Biochemist: The target is a DUF2240 family protein from Archaea, with this sequence: MTSELEVALAQVFAKKGKGELAEKEFVFAASFDLRWFTPKEAQRLLDIGIESELLVLDGDKVKPTFDHRSVKAPSGYKPSPELLRSPTRPKGMFLKLVDKISAEKEVPAKKVISEVNTIQDRMGVETEVAVLIVARSYGIDVGKYLDEIEEGIATRYKKK
The starting binder sequence is: SRVERAFAIIDELVEEAGDERLKRYRNLLKMQVELKMKENPDYTLEDVVEFFRKFKEEVKKPN
All structures and binding outcomes discussed here are computed, and none has been measured. First mutant: is K54I/N63S predicted to leave binding intact?

Structural biologist: Yes, essentially untouched, so the parent sequence stays as it is. K54, on helix 3, rests against the target's M123, and I54 keeps that contact while also reaching R122. N63, in the C-terminal loop, hydrogen-bonds to the target's R136 and lies against S137, Y138 and G139; S63 keeps only Y138. Serine is smaller than asparagine, which may explain its shorter reach. The gain at 54 and the loss at 63 may offset each other.

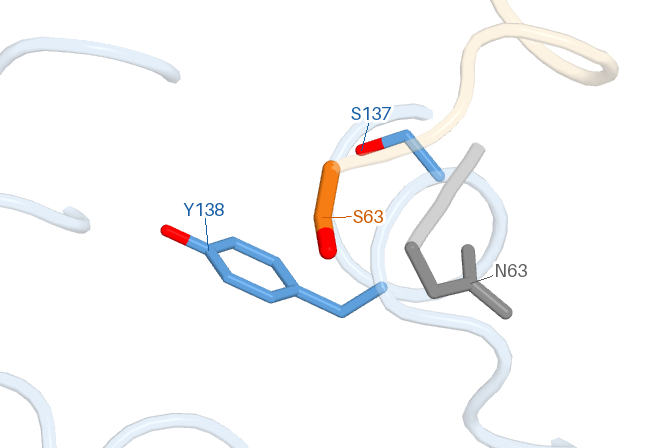
Close-up of N63S, with the old side chain in gray, the new one in orange and the target's S137 and Y138 in blue. Here and below, any dashes link polar atoms that lie close in one sampled model; only those that persist from model to model count as bonds in the text.

Biochemist: Can I order R24K/L28Y without worrying about losing binding?

Structural biologist: No, binding is predicted to drop sharply, and the parent sequence stands. Both residues are on helix 2. R24 forms a salt bridge with the target's D141, and L28 sits against V129. The mutant has no reliable predicted placement, so there are no new contacts to compare. K24 keeps the positive charge, while Y28 is bulkier and more polar than leucine. That makes position 28 a reasonable suspect, but the pair doesn't isolate it.

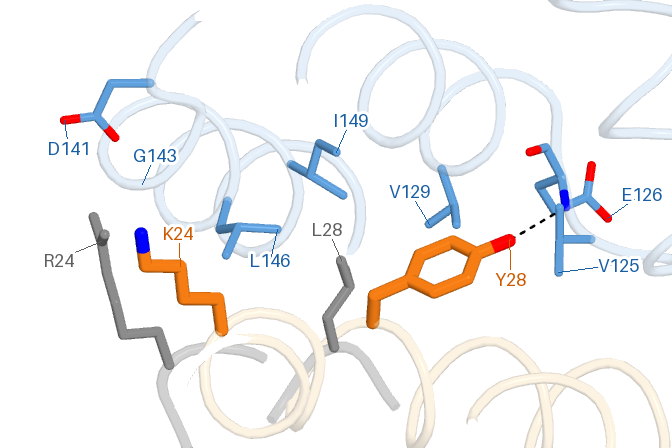
Close-up of L28Y and R24K near the target's V125, E126, V129, D141, G143, L146 and I149.

Biochemist: Could you say whether L28F/K54L is a favourable change for binding the target?

Structural biologist: Unfavourable, by a large predicted margin; neither substitution is kept. L28 touches the target's V129 and K54 touches M123, but the model can't place the mutant dependably. F28 stays nonpolar, so lost greasiness isn't the issue there; the larger aromatic ring may simply not fit. K54L changes at the same time, so the blame can't be assigned.

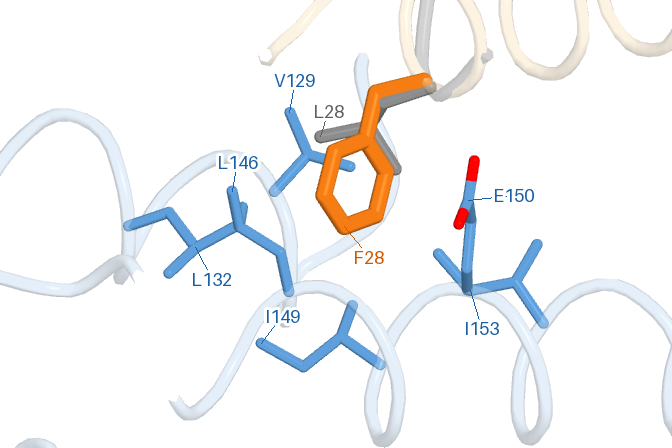
Close-up of L28F near the target's V129, L132, L146, I149, E150 and I153.

Biochemist: Would the Q32E/L35I mutant bind the target less well than the parent sequence?

Structural biologist: No, it is predicted to bind better, and it becomes the new parent sequence. On helix 2, E32 keeps the contacts Q32 had with the target's V125, E126 and V129, including a hydrogen bond to the backbone of E126, though its negative charge now sits near that acidic residue. I35 still touches E126 and Y157, as L35 did. Nearby, L28 moves from V129 to E150. The direct contacts hardly change, so they don't explain the gain.

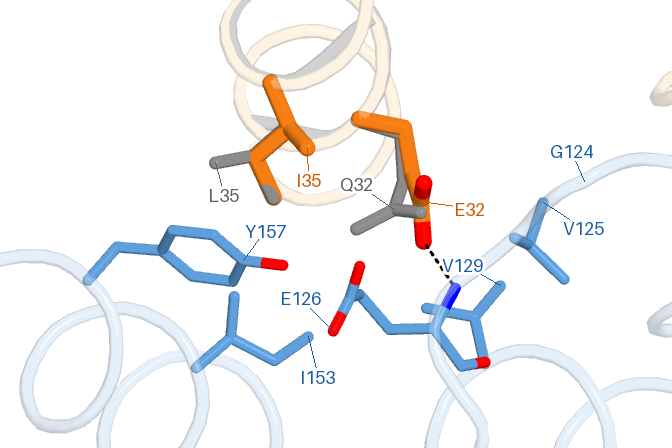
Close-up of Q32E and L35I near the target's G124, V125, E126, V129, I153 and Y157.

Biochemist: Is M31P/N63K predicted to leave binding intact?

Structural biologist: No, it impairs predicted binding severely, and the parent sequence is unchanged. M31, on helix 2, lies against the target's E150, I153 and A154. N63 now makes only slight contact with R136, S137 and G139. No trustworthy pose emerges for the mutant. Proline tends to break helices, so P31 may disturb the helix that carries much of the interface, although N63K could also contribute.

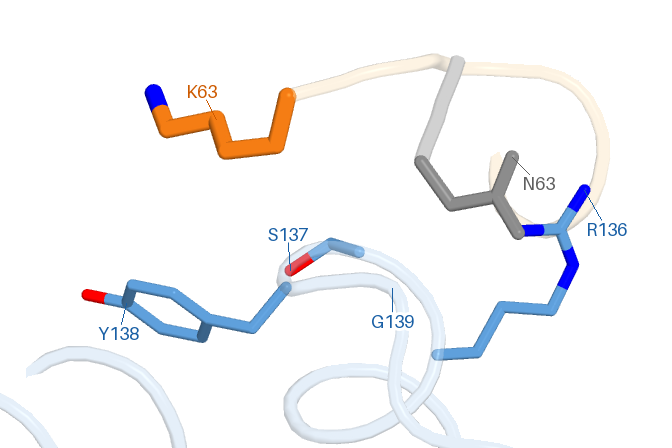
Close-up of N63K, laid onto the earlier design's pose, near the target's R136, S137, Y138 and G139.

Biochemist: Can I order L28R/N63V without worrying about losing binding?

Structural biologist: No, a large drop is predicted, and neither substitution is carried forward. L28 now touches the target's L146 and E150, and N63 has only its light loop contacts. The mutant again lacks a dependable pose. R28 puts a charge where leucine offered a nonpolar side chain, a likely mismatch beside L146, but N63V changes too and the two can't be separated.

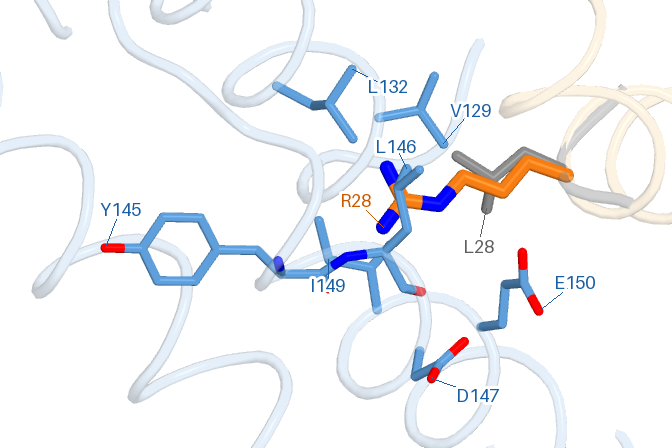
Close-up of L28R, laid onto the earlier design's pose, near the target's V129, L132, Y145, L146, D147, I149 and E150.

Biochemist: Is I35V/V59E a favourable change for binding the target?

Structural biologist: Unfavourable: predicted binding is worse, so the parent sequence remains. V35 keeps the target's Y157 but loses E126, plausibly because valine is smaller than isoleucine. On helix 3, V59 gives a backbone hydrogen bond to R136; E59 replaces it with a salt bridge and side-chain contact to the same residue. That new charge pairing evidently doesn't rescue the mutant.

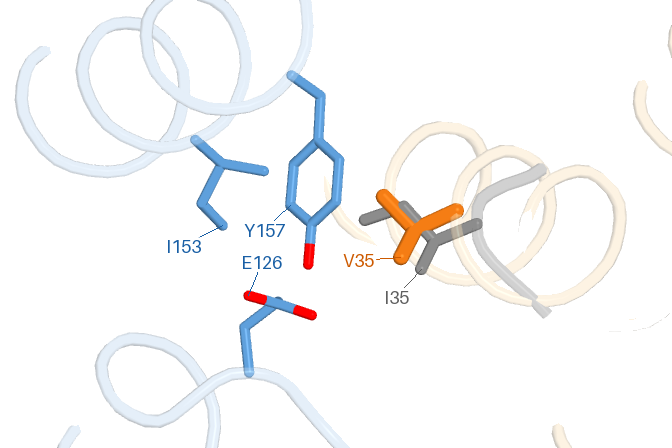
Close-up of I35V near the target's E126, I153 and Y157.

Biochemist: Would the K54Y/V59Q mutant bind the target less well than the parent sequence?

Structural biologist: Yes, less well by prediction, and it is not adopted. On helix 3, Y54 only grazes the target's M123, where K54 made firmer contact. Q59 keeps the backbone hydrogen bond to R136 and adds side-chain contacts, including another hydrogen bond. K36 also gains a hydrogen bond to the backbone of M123. On balance the contacts look richer, so they don't explain the decline.

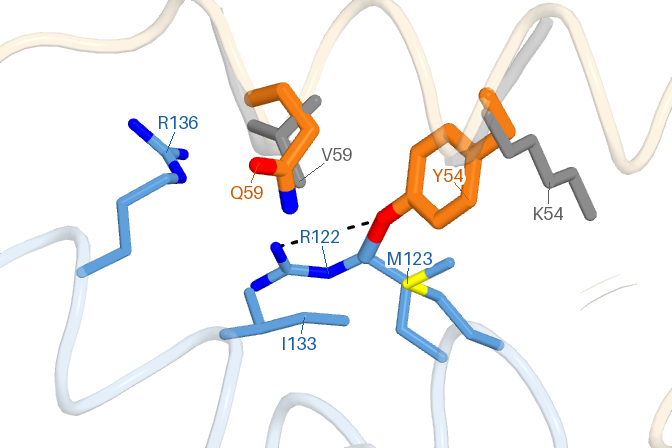
Close-up of V59Q and K54Y near the target's R122, M123, I133 and R136.

Biochemist: Is R21N/M31S predicted to leave binding intact?

Structural biologist: No, it impairs predicted binding, and the parent sequence holds. Both positions are on helix 2. R21 sits near the target's R136, a like-charge pairing that N21 removes, yet this brings no net benefit. M31 covers E150, I153 and A154, while S31 has just a faint contact with I153. Serine's small side chain probably leaves that surface poorly covered.

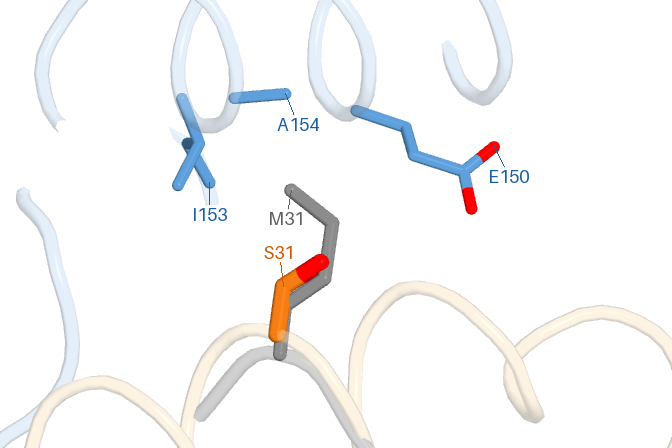
Close-up of M31S near the target's E150, I153 and A154.

Biochemist: Can I order L28F/K36F without worrying about losing binding?

Structural biologist: No, binding is predicted to fall steeply, and both substitutions are dropped. L28 touches the target's L146 and E150, and K36, also on helix 2, hydrogen-bonds to the backbone of G124. The mutant's placement is too uncertain to read. F36 can't replace the lysine's side-chain hydrogen bond, but F28 may matter as well, and this pair doesn't divide the loss.

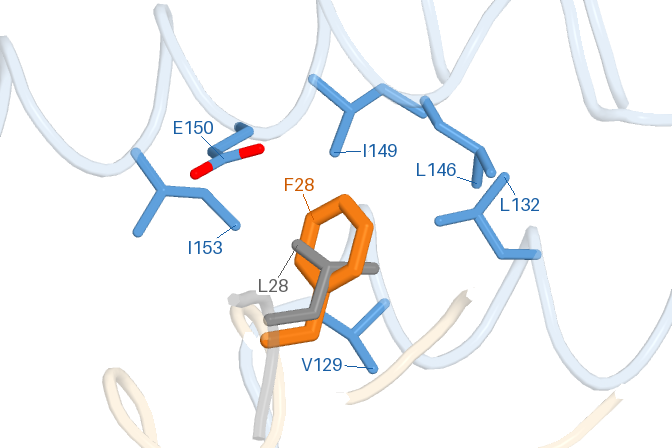
Close-up of L28F near the target's V129, L132, L146, I149, E150 and I153.

Biochemist: Is N27G/M31Q a favourable change for binding the target?

Structural biologist: Favourable: predicted binding improves, and both substitutions enter the parent sequence. On helix 2, N27 only brushes the target's E150; G27 has similarly light contact with I149, E150 and I153. Q31 trades M31's contacts for P87 and I149, plus a hydrogen bond to R156, which its polar side chain can support. The binder also shifts. V3 and E4 on helix 1 now meet Y157, and F7 meets I153, while Y25 loses L132 and L28 loses E150. With so much moving, neither substitution can claim the gain.

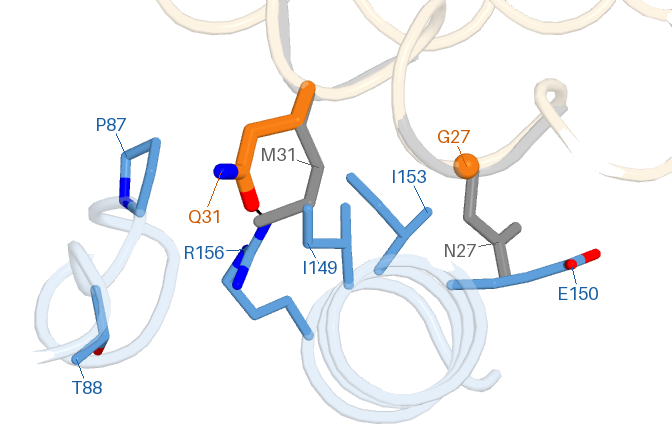
Close-up of M31Q and N27G, with the old binder laid onto the new pose, near the target's P87, T88, I149, E150, I153 and R156.

Biochemist: Would the A8R/E32Q mutant bind the target less well than the parent sequence?

Structural biologist: Yes, less well by prediction, so E32 and A8 stay for now. Position 8, on helix 1, has no steady target contact before or after. Q32 keeps its hydrogen bond to the backbone of the target's E126, regains side-chain contact there and removes the like charge. L28 and Q31 both engage E150, but V3, E4 and F7 lose their contacts. These mixed changes don't settle why the mutant falls behind.

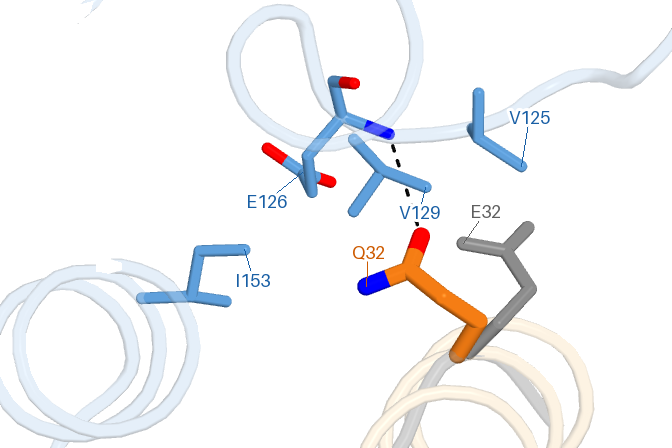
Close-up of E32Q, with the old binder laid onto the new pose, near the target's V125, E126, V129 and I153.

Biochemist: Is E32Q/K56A predicted to leave binding intact?

Structural biologist: Yes, and it improves predicted binding; this is the new parent sequence, with glutamine back at 32. Q32 again meets the target's V125, E126 and V129 without a like charge beside E126, which may help. Position 56, on helix 3, touches nothing steadily in either form. The pose shifts: R24 gains L146, Y25 regains L132 and L28 regains E150, while the helix 1 contacts disappear. Since E32Q is also in the previous mutant, it isn't enough to cause a loss by itself. The difference between the two lies with A8R and K56A, and contacts explain neither.

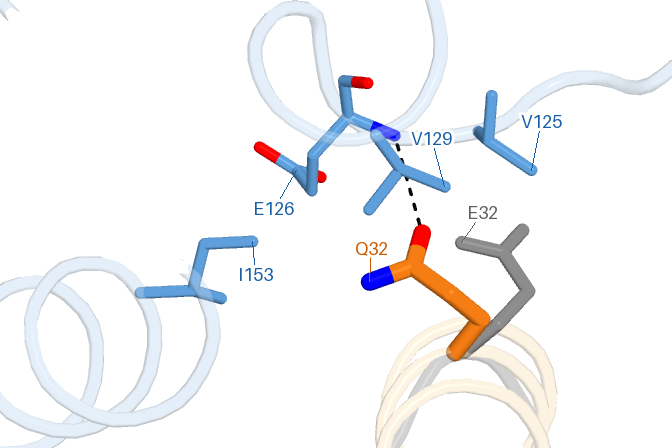
Close-up of E32Q, with the old binder laid onto the new pose, near the target's V125, E126, V129 and I153.

Biochemist: Can I order E39R/F55E without worrying about losing binding?

Structural biologist: No, binding is predicted to drop, and the parent sequence stays. At the end of helix 2, E39 hydrogen-bonds to the target's Y157 despite sitting near acidic E126. R39 instead forms salt bridges with E23 and D47 and touches L57. On helix 3, F55 lies against M123 and I133, which E55 hardly reaches. Swapping a nonpolar ring for a charged group there is a plausible cost, one the new salt bridges don't offset.

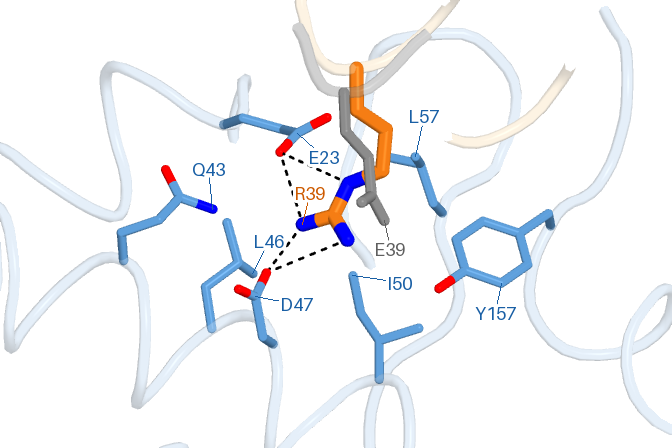
Close-up of E39R, with the old binder laid onto the new pose, near the target's E23, Q43, L46, D47, I50, L57 and Y157.

Biochemist: Is E58R/V59I a favourable change for binding the target?

Structural biologist: Unfavourable, with a large predicted loss, so neither is retained. On helix 3, E58 forms a salt bridge with the target's R122 and a backbone hydrogen bond to R136. R58 loses both and sets positive charge against R122, a likely source of repulsion. I59 keeps V59's contacts with R136. Nearby, E57 loses its salt bridge with R122, and K61 and N63 lose hydrogen bonds to R136.

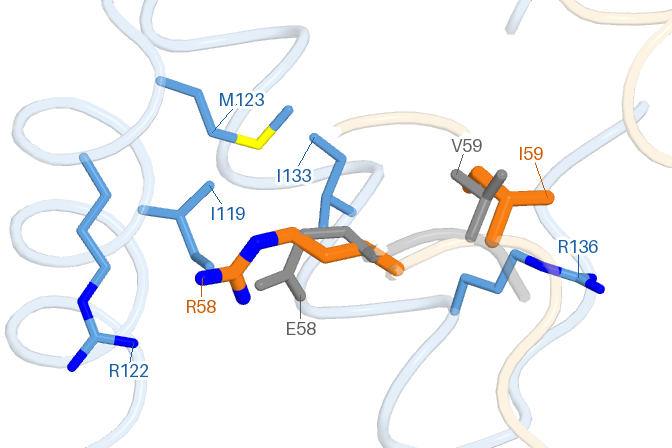
Close-up of E58R and V59I near the target's I119, R122, M123, I133 and R136.

Biochemist: Would the L28E/I35F mutant bind the target less well than the parent sequence?

Structural biologist: Yes, far less well by prediction, and the parent sequence is kept. E28 leaves the target's E150 for V129, and F35 leaves Y157 for E126. Helix 1 regains its contacts with Y157 and I153, but R24 loses L146, Y25 loses L132 and Q31 loses its hydrogen bond to the backbone of E150. A negative charge suits neither nonpolar V129 nor nearby acidic E150, though I35F may share the blame.

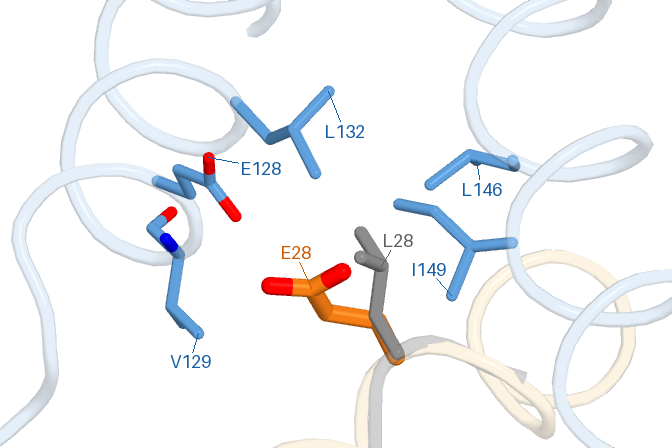
Close-up of L28E, with the old binder laid onto the new pose, near the target's E128, V129, L132, L146 and I149.

Biochemist: Is L28F/K54Q predicted to leave binding intact?

Structural biologist: No, it impairs predicted binding badly, and both substitutions are rejected. L28 touches the target's E150, and K54 hydrogen-bonds to the backbone of R122. No dependable pose is found for the mutant. This is the third L28F pairing, each with a different partner and each with a large predicted loss, so the bulkier ring at 28 looks the likelier problem.

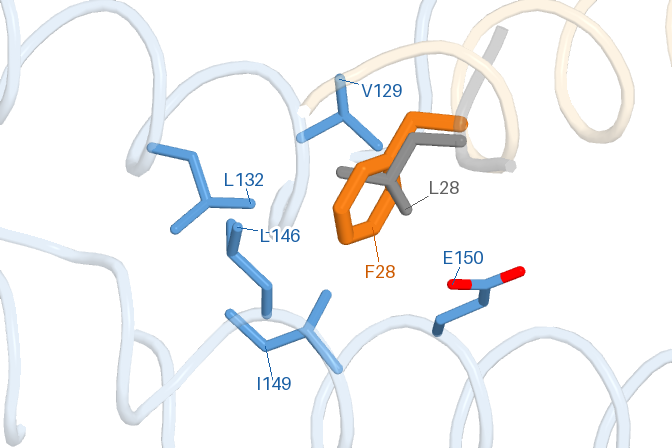
Close-up of L28F near the target's V129, L132, L146, I149 and E150.

Biochemist: Which sequence is best overall, and what does it teach about this target?

Structural biologist: The best is the E32Q/K56A mutant, predicted to bind far better than the starting sequence. It differs from the start by N27G, M31Q, L35I and K56A.
Final sequence: SRVERAFAIIDELVEEAGDERLKRYRGLLKQQVEIKMKENPDYTLEDVVEFFRKFAEEVKKPN

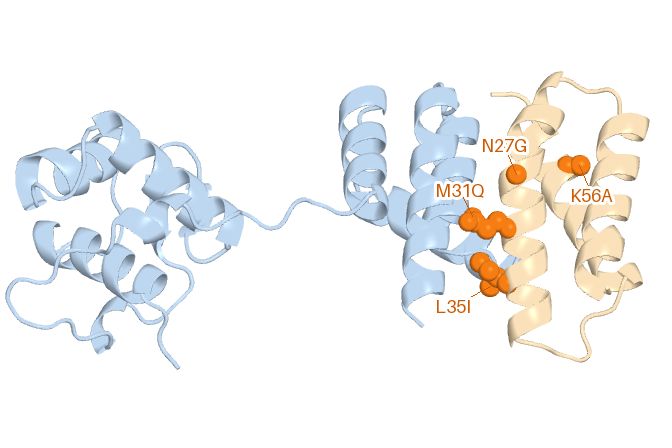
The whole final complex, with the target in pale blue, the binder in pale orange and the side chains that differ from the start as orange spheres.

Biochemist: So what does this target want from a binder?

Structural biologist: The predictions favor a helix 2 that presents leucine at 28, near the target's L146 and E150. Phenylalanine, tyrosine, arginine and glutamate there all accompany large losses, though always alongside another substitution. At 31, they favor a side chain with reach: glutamine is in the best design and methionine serves earlier, while serine and proline appear in weaker mutants. At 35, isoleucine is preferred, with valine and phenylalanine both in losing pairs. Position 32 needs contact with V125, V129 and the backbone of E126; glutamine and glutamate each appear in improved designs, so the charge question stays open.

Around these, R24 pairs with the target's D141, Y25 covers L132 and L146, and K36 hydrogen-bonds to the backbone of M123 and G124. On helix 3, the predictions favor a nonpolar F55 against M123 and I133, and acidic E57 and E58 facing R122; positive charge at 58 is best avoided. V59 is worth keeping, since glutamate, glutamine and isoleucine all sit in losing pairs. K54 and N63 tolerate isoleucine and serine together, but their other replacements occur only in losing pairs, so the evidence there is weaker.